The starting design was a 69-residue minibinder of three helices, set against a TNase-like domain-containing protein from Gammaproteobacteria. Every structure and binding effect described here was predicted by computer, not measured.

Target: MFKTHPLNTLFLSLIVSTKACFGEESLPVFARVVSVYDGDTFRVDIESWPRFLGKDLPIRVKGVDTPEMKGKCLLERKKAREAKEYTTYFLKSSKTVTLSNLERGKFFRVLADVEVAGRNLSRELIERELGVPY

Starting design: MSKFEKKLYKELKKQRKKVKKRGKKDPELMEKFEEAYQEVIDANENGAYPNVIVELYKEFLKLAEELLQ

Co-folded model of the target and the binder:
């Protein structure tokens, strides 16, 4: 006696609705630095992107929070300048930087993992006590 | 909506309008174009990475340019 339960077919079809493609690992994007605002924020040109999207694009470094340039205490402002100086040094050590795992951030910025020559900027900032994990 | 998304949607709508107004009559190519348009929108609404959205936009633009030859 072969009996099928049509309800089982309906439940299986409801599970199939997945959006797996949008969660794929992104390929790295190569960018040229335009300006540095502070330790965790800078602007780039991405020449491989359509110009209306890739020119003067603000980037927020993922995984780190650096001190505010306009902080209330002298120590915070000093650390903020040191973080900005290190980030500037790090980003300028190569003509291009590598951006990966791009996400959409608040404040109309693109969030990215930032690397130069295999070194990760957020990790370097945290190891130097110029930022905290975020 | 982010500035990235505002710029993207503005450009998508501009190109789609241009193709519908001036594009050559090719029903199969037009169907592929409309699917590519929708793919960009769907990817953005489903939270795809910005670089993935950019690659989908490039495919959309390629079809737009083909229709506008």
């Amino acid at each position: 006696m072969f009996k099928t339960h049509p309800l089982n077919t309906l439940f299986l079809s409801l599970i199939v609705s997945t959006k797996a493609c949008f969660g794929e690992e992104s390929l790295p994007v190569f960018a040229r630095v335009v300006s540095v605002y502070d330790g965790d924020t800078f602007r780039v040109d991405i020449e491989s992107w359509p110009r209306f999207l890739g020119k003067d694009l603000p980037i927020r470094v993922k995984g780190v929070d650096t001190p505010e340039m306009k902080g209330k205490c002298l120590l915070e402002r000093k650390k903020a300048r040191e973080a900005k100086e290190y980030t500037t040094y790090f980003l300028k050590s190569s003509k291009t930087v590598t951006l990966s795992n791009l996400e959409r951030g608040k404040f109309f910025r693109v969030l990215a993992d930032v690397e130069v020559a295999g070194r990760n900027l957020s990790r370097e900032l945290i190891e130097r006590e110029l930022g905290v994990p975020y | 909506m982010s500035k990235f998304e505002k710029k993207l949607y503005k450009e998508l709508k501009k190109q789609r309008k241009k193709v519908k107004k001036r594009g050559k009559k090719d029903p199969e190519l037009m169907e592929k174009f409309e699917e590519a348009y929708q793919e960009v929108i769907d990817a953005n609404e489903n939270g795809a990475y910005p670089n993935v959205i950019v690659e989908l936009y490039k495919e959309f633009l390629k079809l737009a340019e083909e229709l506008l030859q």

On the binder's first helix, Phe4 rested against the target's Leu53, and Glu5 formed a salt bridge with the target's Arg104. The end of the second helix and the following loop hydrogen-bonded to that same arginine. The third helix ran from the target's Leu102 across to its Trp49, Pro50 and Phe52.

The first mutation, E55A, appeared to have no effect on predicted binding. Neither glutamate nor alanine made lasting contact with the target from this spot on the third helix, so the starting design remained the running best.

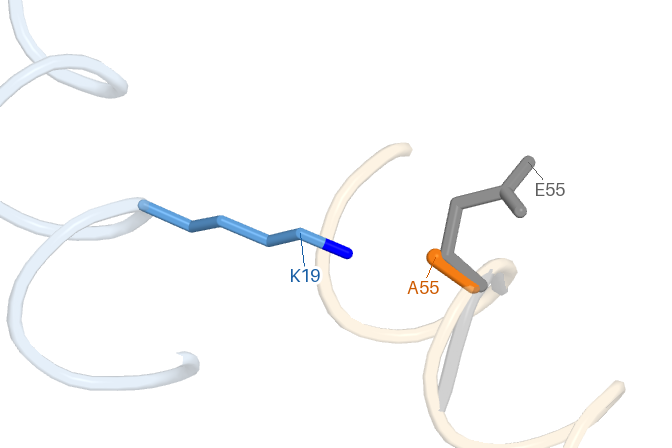
E55A near the target's Lys19, with the old binder laid onto the new pose; old side chains are gray, new ones orange and target residues blue. These views use one predicted model apiece and draw its polar contacts as dashes; the text goes by what most predictions agree on, which may be fewer bonds.

In the model, E11Y, V54T and Y57H together left the binder far worse at binding. The binder's Glu11 and Tyr57 had touched the target's Phe52, and its Val54 had sat against the target's Trp49 and Pro50. More polar side chains at 54 and 57 may have suited this greasy patch poorly, but the mutant had no reliable pose to inspect.

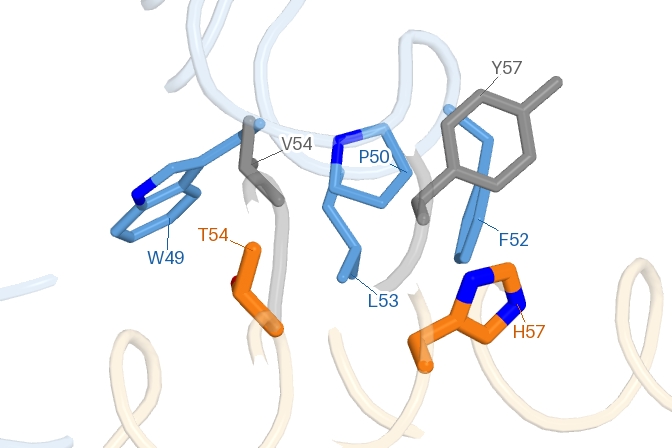
V54T and Y57H with the target's Trp49, Pro50, Phe52 and Leu53.

Modeled next was the combination of N44D, Y49D and P50L, which appeared to enhance binding greatly. At the end of the second helix, the binder's Asp44 replaced hydrogen bonds to the target's Arg104 with a salt bridge. In the loop, its Asp49 hydrogen-bonded to the target's Ser26 and Leu102 backbone, where tyrosine had only packed.

The binder's Leu50 reached the target's Val110 and made a backbone hydrogen bond with Leu102, plausibly because leucine has the amide hydrogen that proline lacks. Any of these mutations could have contributed, and all were carried forward as the running best.

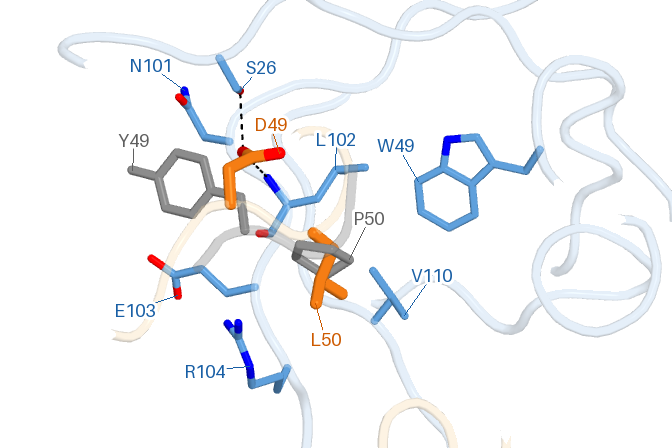
P50L and Y49D with the target's Ser26, Leu102, Arg104 and Val110.

The K7R, L50K and N51A form was predicted to grip the target far less tightly. The binder's Arg7 gained a hydrogen bond to the backbone of the target's Phe52, but its Ala51 lost asparagine's bond to the target's Trp49. Its Lys50 kept the backbone bond while bringing a positive charge close to the target's Arg104, a repulsion that may explain part of the loss.

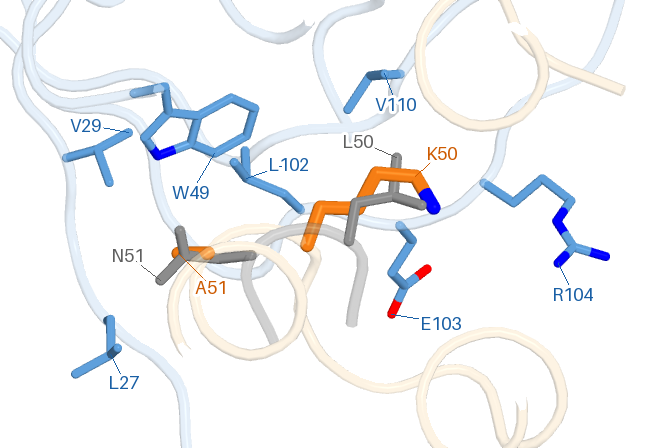
L50K and N51A with the target's Leu27, Trp49, Leu102 and Arg104.

The A43N, D49G and L50V mutant was computed to perform far worse than the running best. Binder position 43 had no stable contact before or after. Glycine at 49 gave up the aspartate's hydrogen bonds, and the shorter valine at 50 lost the target's Leu102 and Val110. Both probably loosened the start of the third helix, though their shares could not be separated.

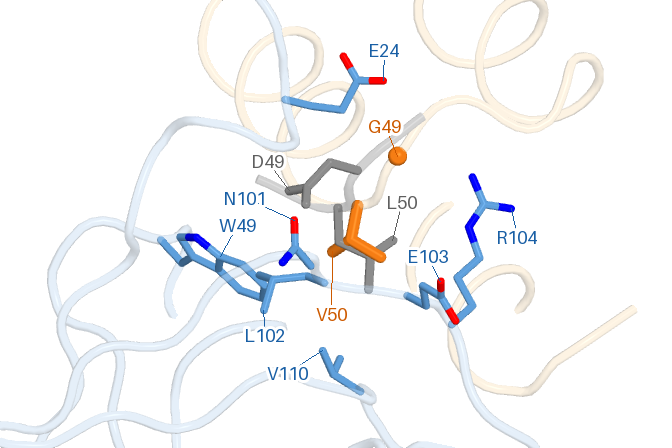
L50V and D49G with the target's Trp49, Leu102, Arg104 and Val110.

A48V with N51L appeared to impair predicted binding severely. The binder's loop lost the backbone hydrogen bond from position 48 to the target's Arg104, and its Leu51 packed against the target's Trp49 without asparagine's hydrogen bond. The whole pose shifted, suggesting that one or both branched side chains fitted awkwardly.

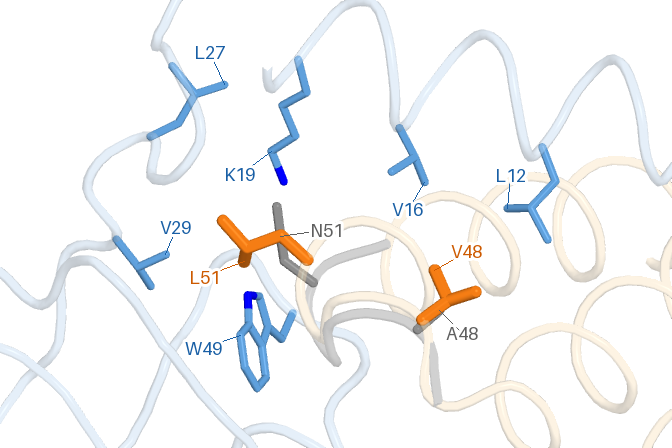
N51L and A48V with the target's Val16, Leu27, Val29 and Trp49, the old binder laid onto the new pose.

In the model, N51G with V52I left the binder better at binding. Glycine only grazed the target, giving up the hydrogen bond to Trp49, while isoleucine settled against the target's Phe22 and Glu25, where valine had merely brushed Ser26. The binder's Phe4 also gained the target's Leu57 and Val110. Less bulk at 51, more reach at 52, or both may have improved the seating. This mutant became the running best.

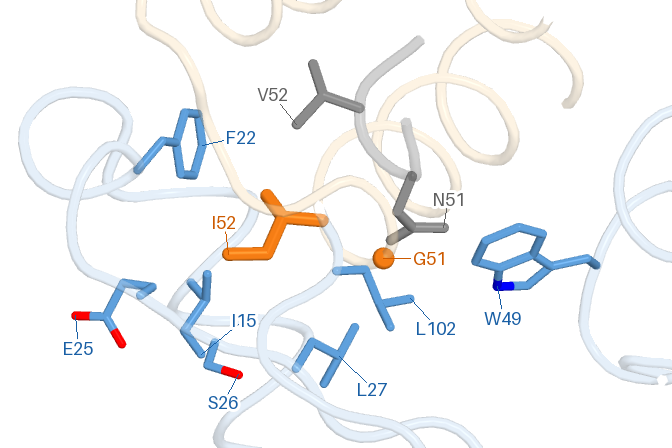
N51G and V52I with the target's Phe22, Glu25, Leu27 and Trp49.

S2W, F4V and G47Y were modeled together and appeared to weaken binding sharply. The binder's Trp2 gained contact with the target's Phe108 and Arg109 backbone, and its Tyr47 leaned on the target's Arg104. However, Phe4 had nestled among the target's Trp49, Leu53, Leu57, Phe108 and Val110, and valine reached only Leu53. The new contacts probably could not repay an underfilled hydrophobic pocket.

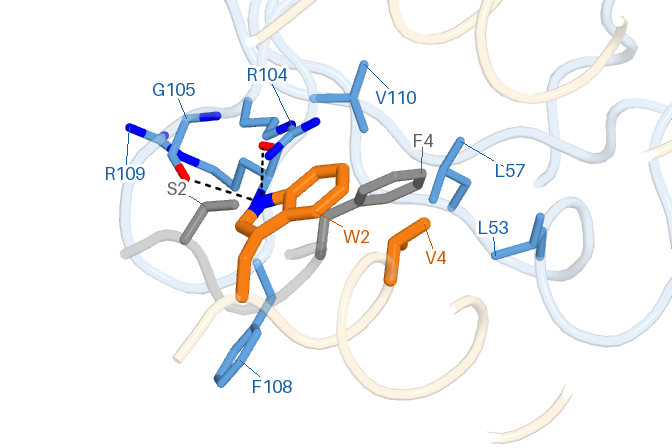
F4V and S2W with the target's Leu53, Leu57, Phe108, Arg109 and Val110.

The L50M form was predicted to hold the target less tightly. Methionine kept leucine's contacts and added the target's Trp49, but the binder's Phe4 lost the target's Leu57 and Val110. The longer side chain may have gained its contact at a neighbor's expense.

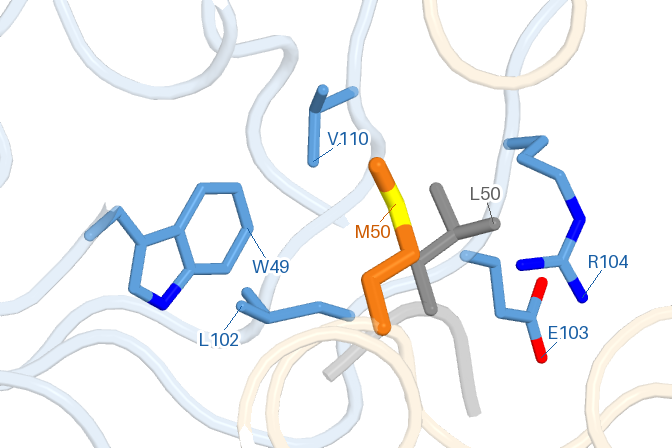
L50M with the target's Trp49, Leu102, Arg104 and Val110.

The E35K mutant was computed to perform on par with the running best, which stayed in place. Neither residue engaged the target steadily from this part of the second helix, which probably explains why the charge reversal mattered so little.

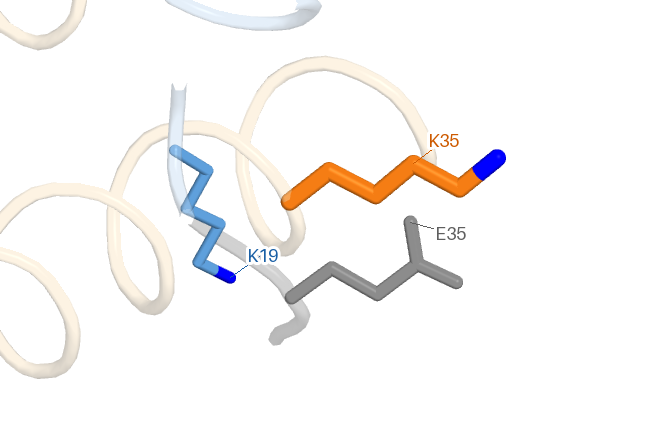
E35K and the target's Lys19.

G51V appeared to cut predicted binding steeply. Like glycine, valine only skimmed the target near Leu27 and Leu102, yet the binder's Ser2, Lys3 and Phe4 all lost contacts. Since this mutation came alone, it suggested that a branched side chain at 51 disturbed the seating of the wider interface.

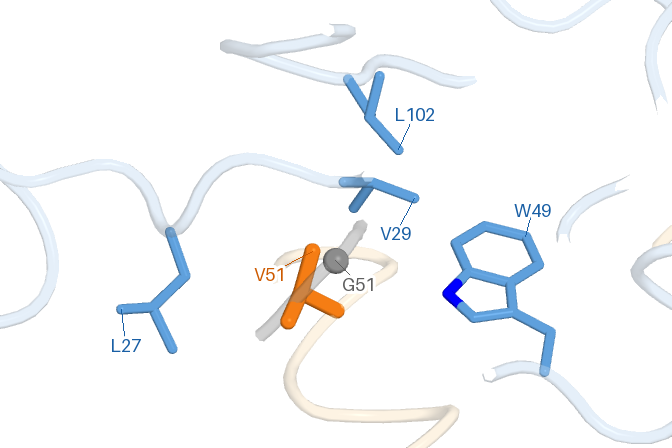
G51V with the target's Leu27, Val29, Trp49 and Leu102.

In the model, D44Q left the binder much worse at binding. Aspartate's salt bridge with the target's Arg104 vanished, and the longer, neutral glutamine hardly met the arginine. This isolated position 44 and pointed to the charge pair as an important anchor.

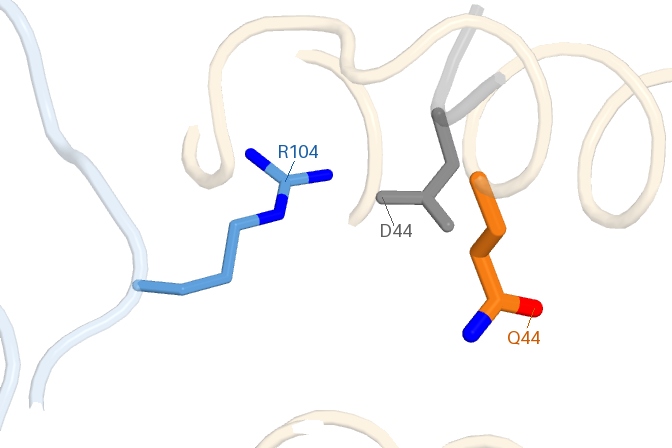
D44Q and the target's Arg104.

The next mutant modeled, F4M with E39D, appeared to impair binding heavily. The binder's Met4 retained only the target's Leu53 from the pocket that phenylalanine had filled. On the second helix, the shorter Asp39 lost glutamate's salt bridge to the target's Lys19 despite having the same charge. Either loss could have mattered.

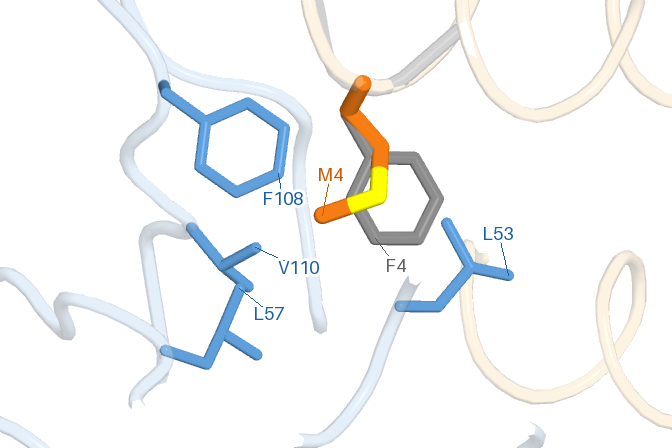
F4M with the target's Leu53, Leu57, Phe108 and Val110, the old binder laid onto the new pose.

The I53V form was predicted to grip the target more tightly. Both side chains made only glancing contact with the target's Arg104 from the third helix, so direct contacts did not explain the gain. The binder's Asp49 did acquire a hydrogen bond to the backbone of the target's Asn101, perhaps through a small adjustment of the loop. This mutant became the running best.

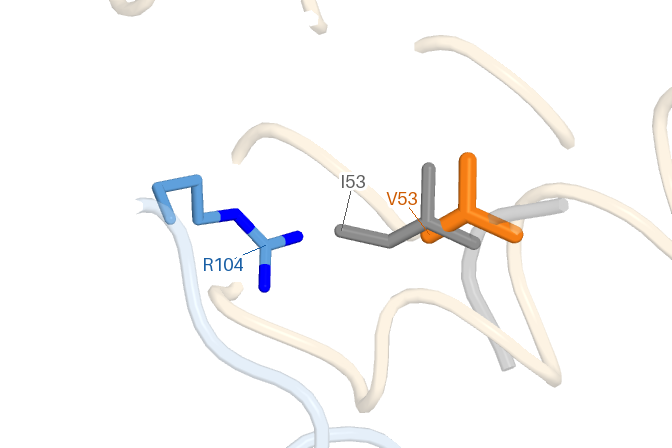
I53V and the target's Arg104.

The F4M, D44G and I52K mutant was computed to fall far below the running best. This time the binder's Met4 kept more of the pocket, though it lost the target's Leu57. Glycine at 44 removed the salt bridge to the target's Arg104, and lysine at 52 lost isoleucine's packing against the target's Glu25 without forming a stable charge pair. Given D44Q, the missing bridge was a likely contributor.

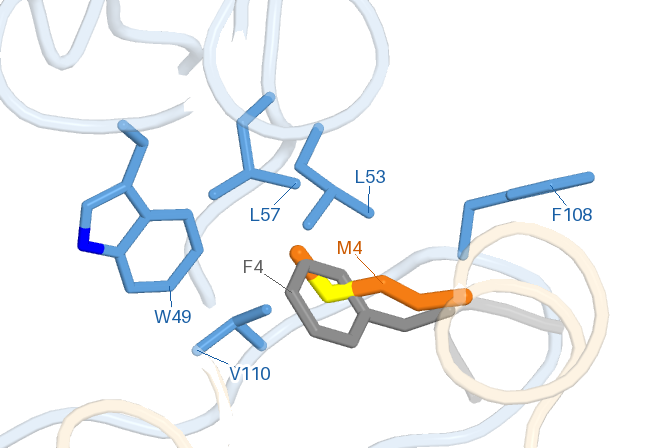
F4M with the target's Trp49, Leu53, Leu57 and Val110.

K3Y, D42Q and V54D together appeared to damage predicted binding badly. The binder's Lys3 had made a backbone hydrogen bond with the target's Phe107 and packed against Phe107 and Phe108, while its Asp42 had no regular partner. Aspartate at 54 put a charge where valine had met the target's Trp49, which could be costly, but the pose was too uncertain to assign a cause.

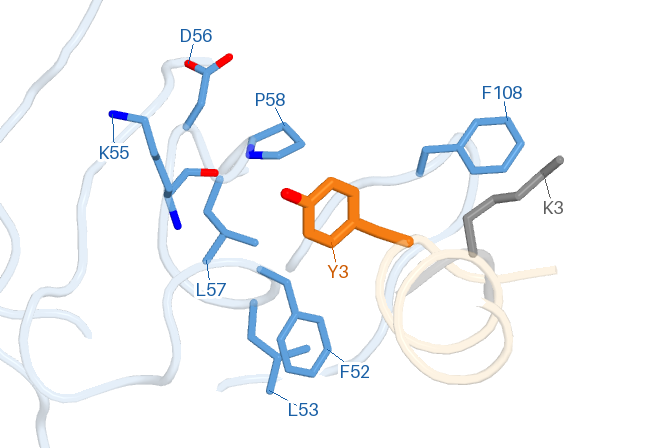
K3Y with the target's Phe52, Leu53, Leu57 and Phe108.

In the model, A48M left the binder no better or worse at binding, and it was not kept. Methionine traded the target's Phe22 for Val16 while preserving the backbone hydrogen bond to the target's Arg104. That bond, absent in the mutant carrying valine here, may have mattered more than side-chain size.

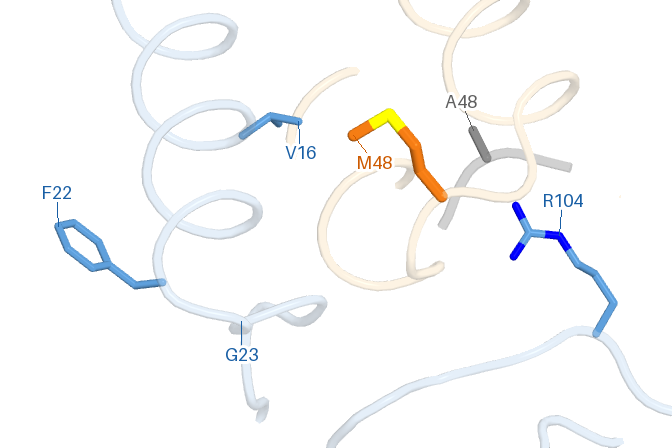
A48M with the target's Val16, Phe22 and Arg104.

When F4E was modeled, it appeared to reduce binding drastically. Glutamate still touched the target's Leu53, Leu57 and Val110 but lost Trp49, and the binder's Lys3 came away from the target's Phe107. A carboxylate among hydrophobic side chains sheds water with little in return, which probably compounded the loss of the aromatic ring.

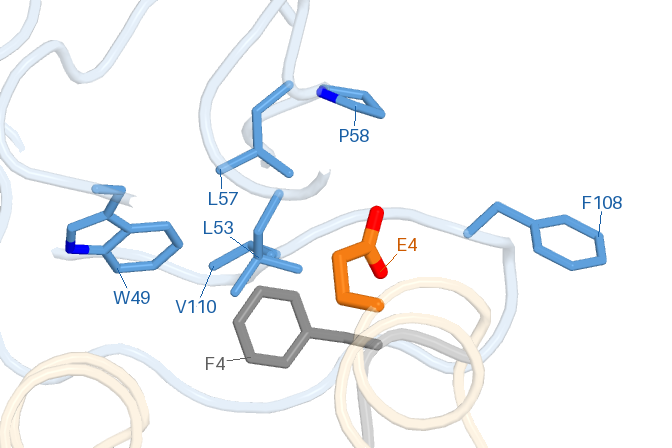
F4E with the target's Trp49, Leu53, Leu57 and Val110.

The best design overall carried N44D, Y49D, P50L, N51G, V52I and I53V. It was predicted to bind far better than the starting design, with a confidently modeled interface.

Final design: MSKFEKKLYKELKKQRKKVKKRGKKDPELMEKFEEAYQEVIDADENGADLGIVVELYKEFLKLAEELLQ

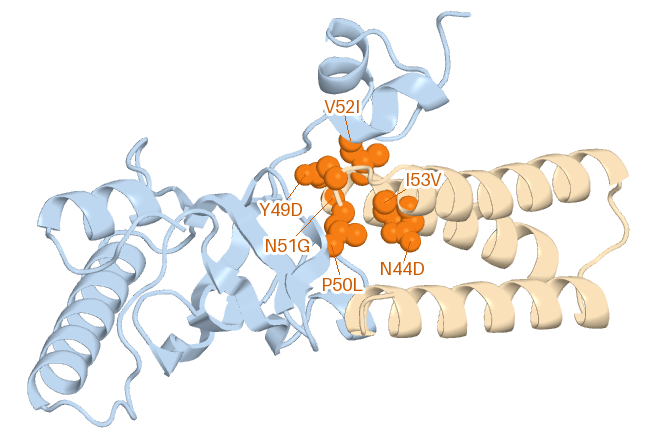
The final complex, with the target pale blue, the binder pale orange and the side chains that differ from the start as orange spheres.

The predictions favored a binder that paired a hydrophobic anchor with well-placed polar bonds. The anchor was the binder's Phe4, among the target's Trp49, Leu53, Leu57 and Val110, and every mutant that replaced it fared much worse. The clearest polar anchor was the binder's Asp44, paired with the target's Arg104, which also bonded to the binder's Glu5 and to its backbone at 48.

At binder position 50, the predictions favored leucine, which packed against the target's Leu102 and Val110 and bonded to the Leu102 backbone. They also favored glycine over valine at 51 and valine over isoleucine at 53. Aspartate at 49 and isoleucine at 52 belonged to the favored set, though neither was tested alone. Nor were the binder's Val54 and Tyr57, which covered the target's Trp49, Pro50 and Phe52 and looked worth retaining.

The predictions argued against a smaller or charged residue at binder position 4, losing the acid at 44, and branched bulk at 51. More tentatively, they disfavored a positive charge at 50, beside the target's Arg104, and polar replacements at 54.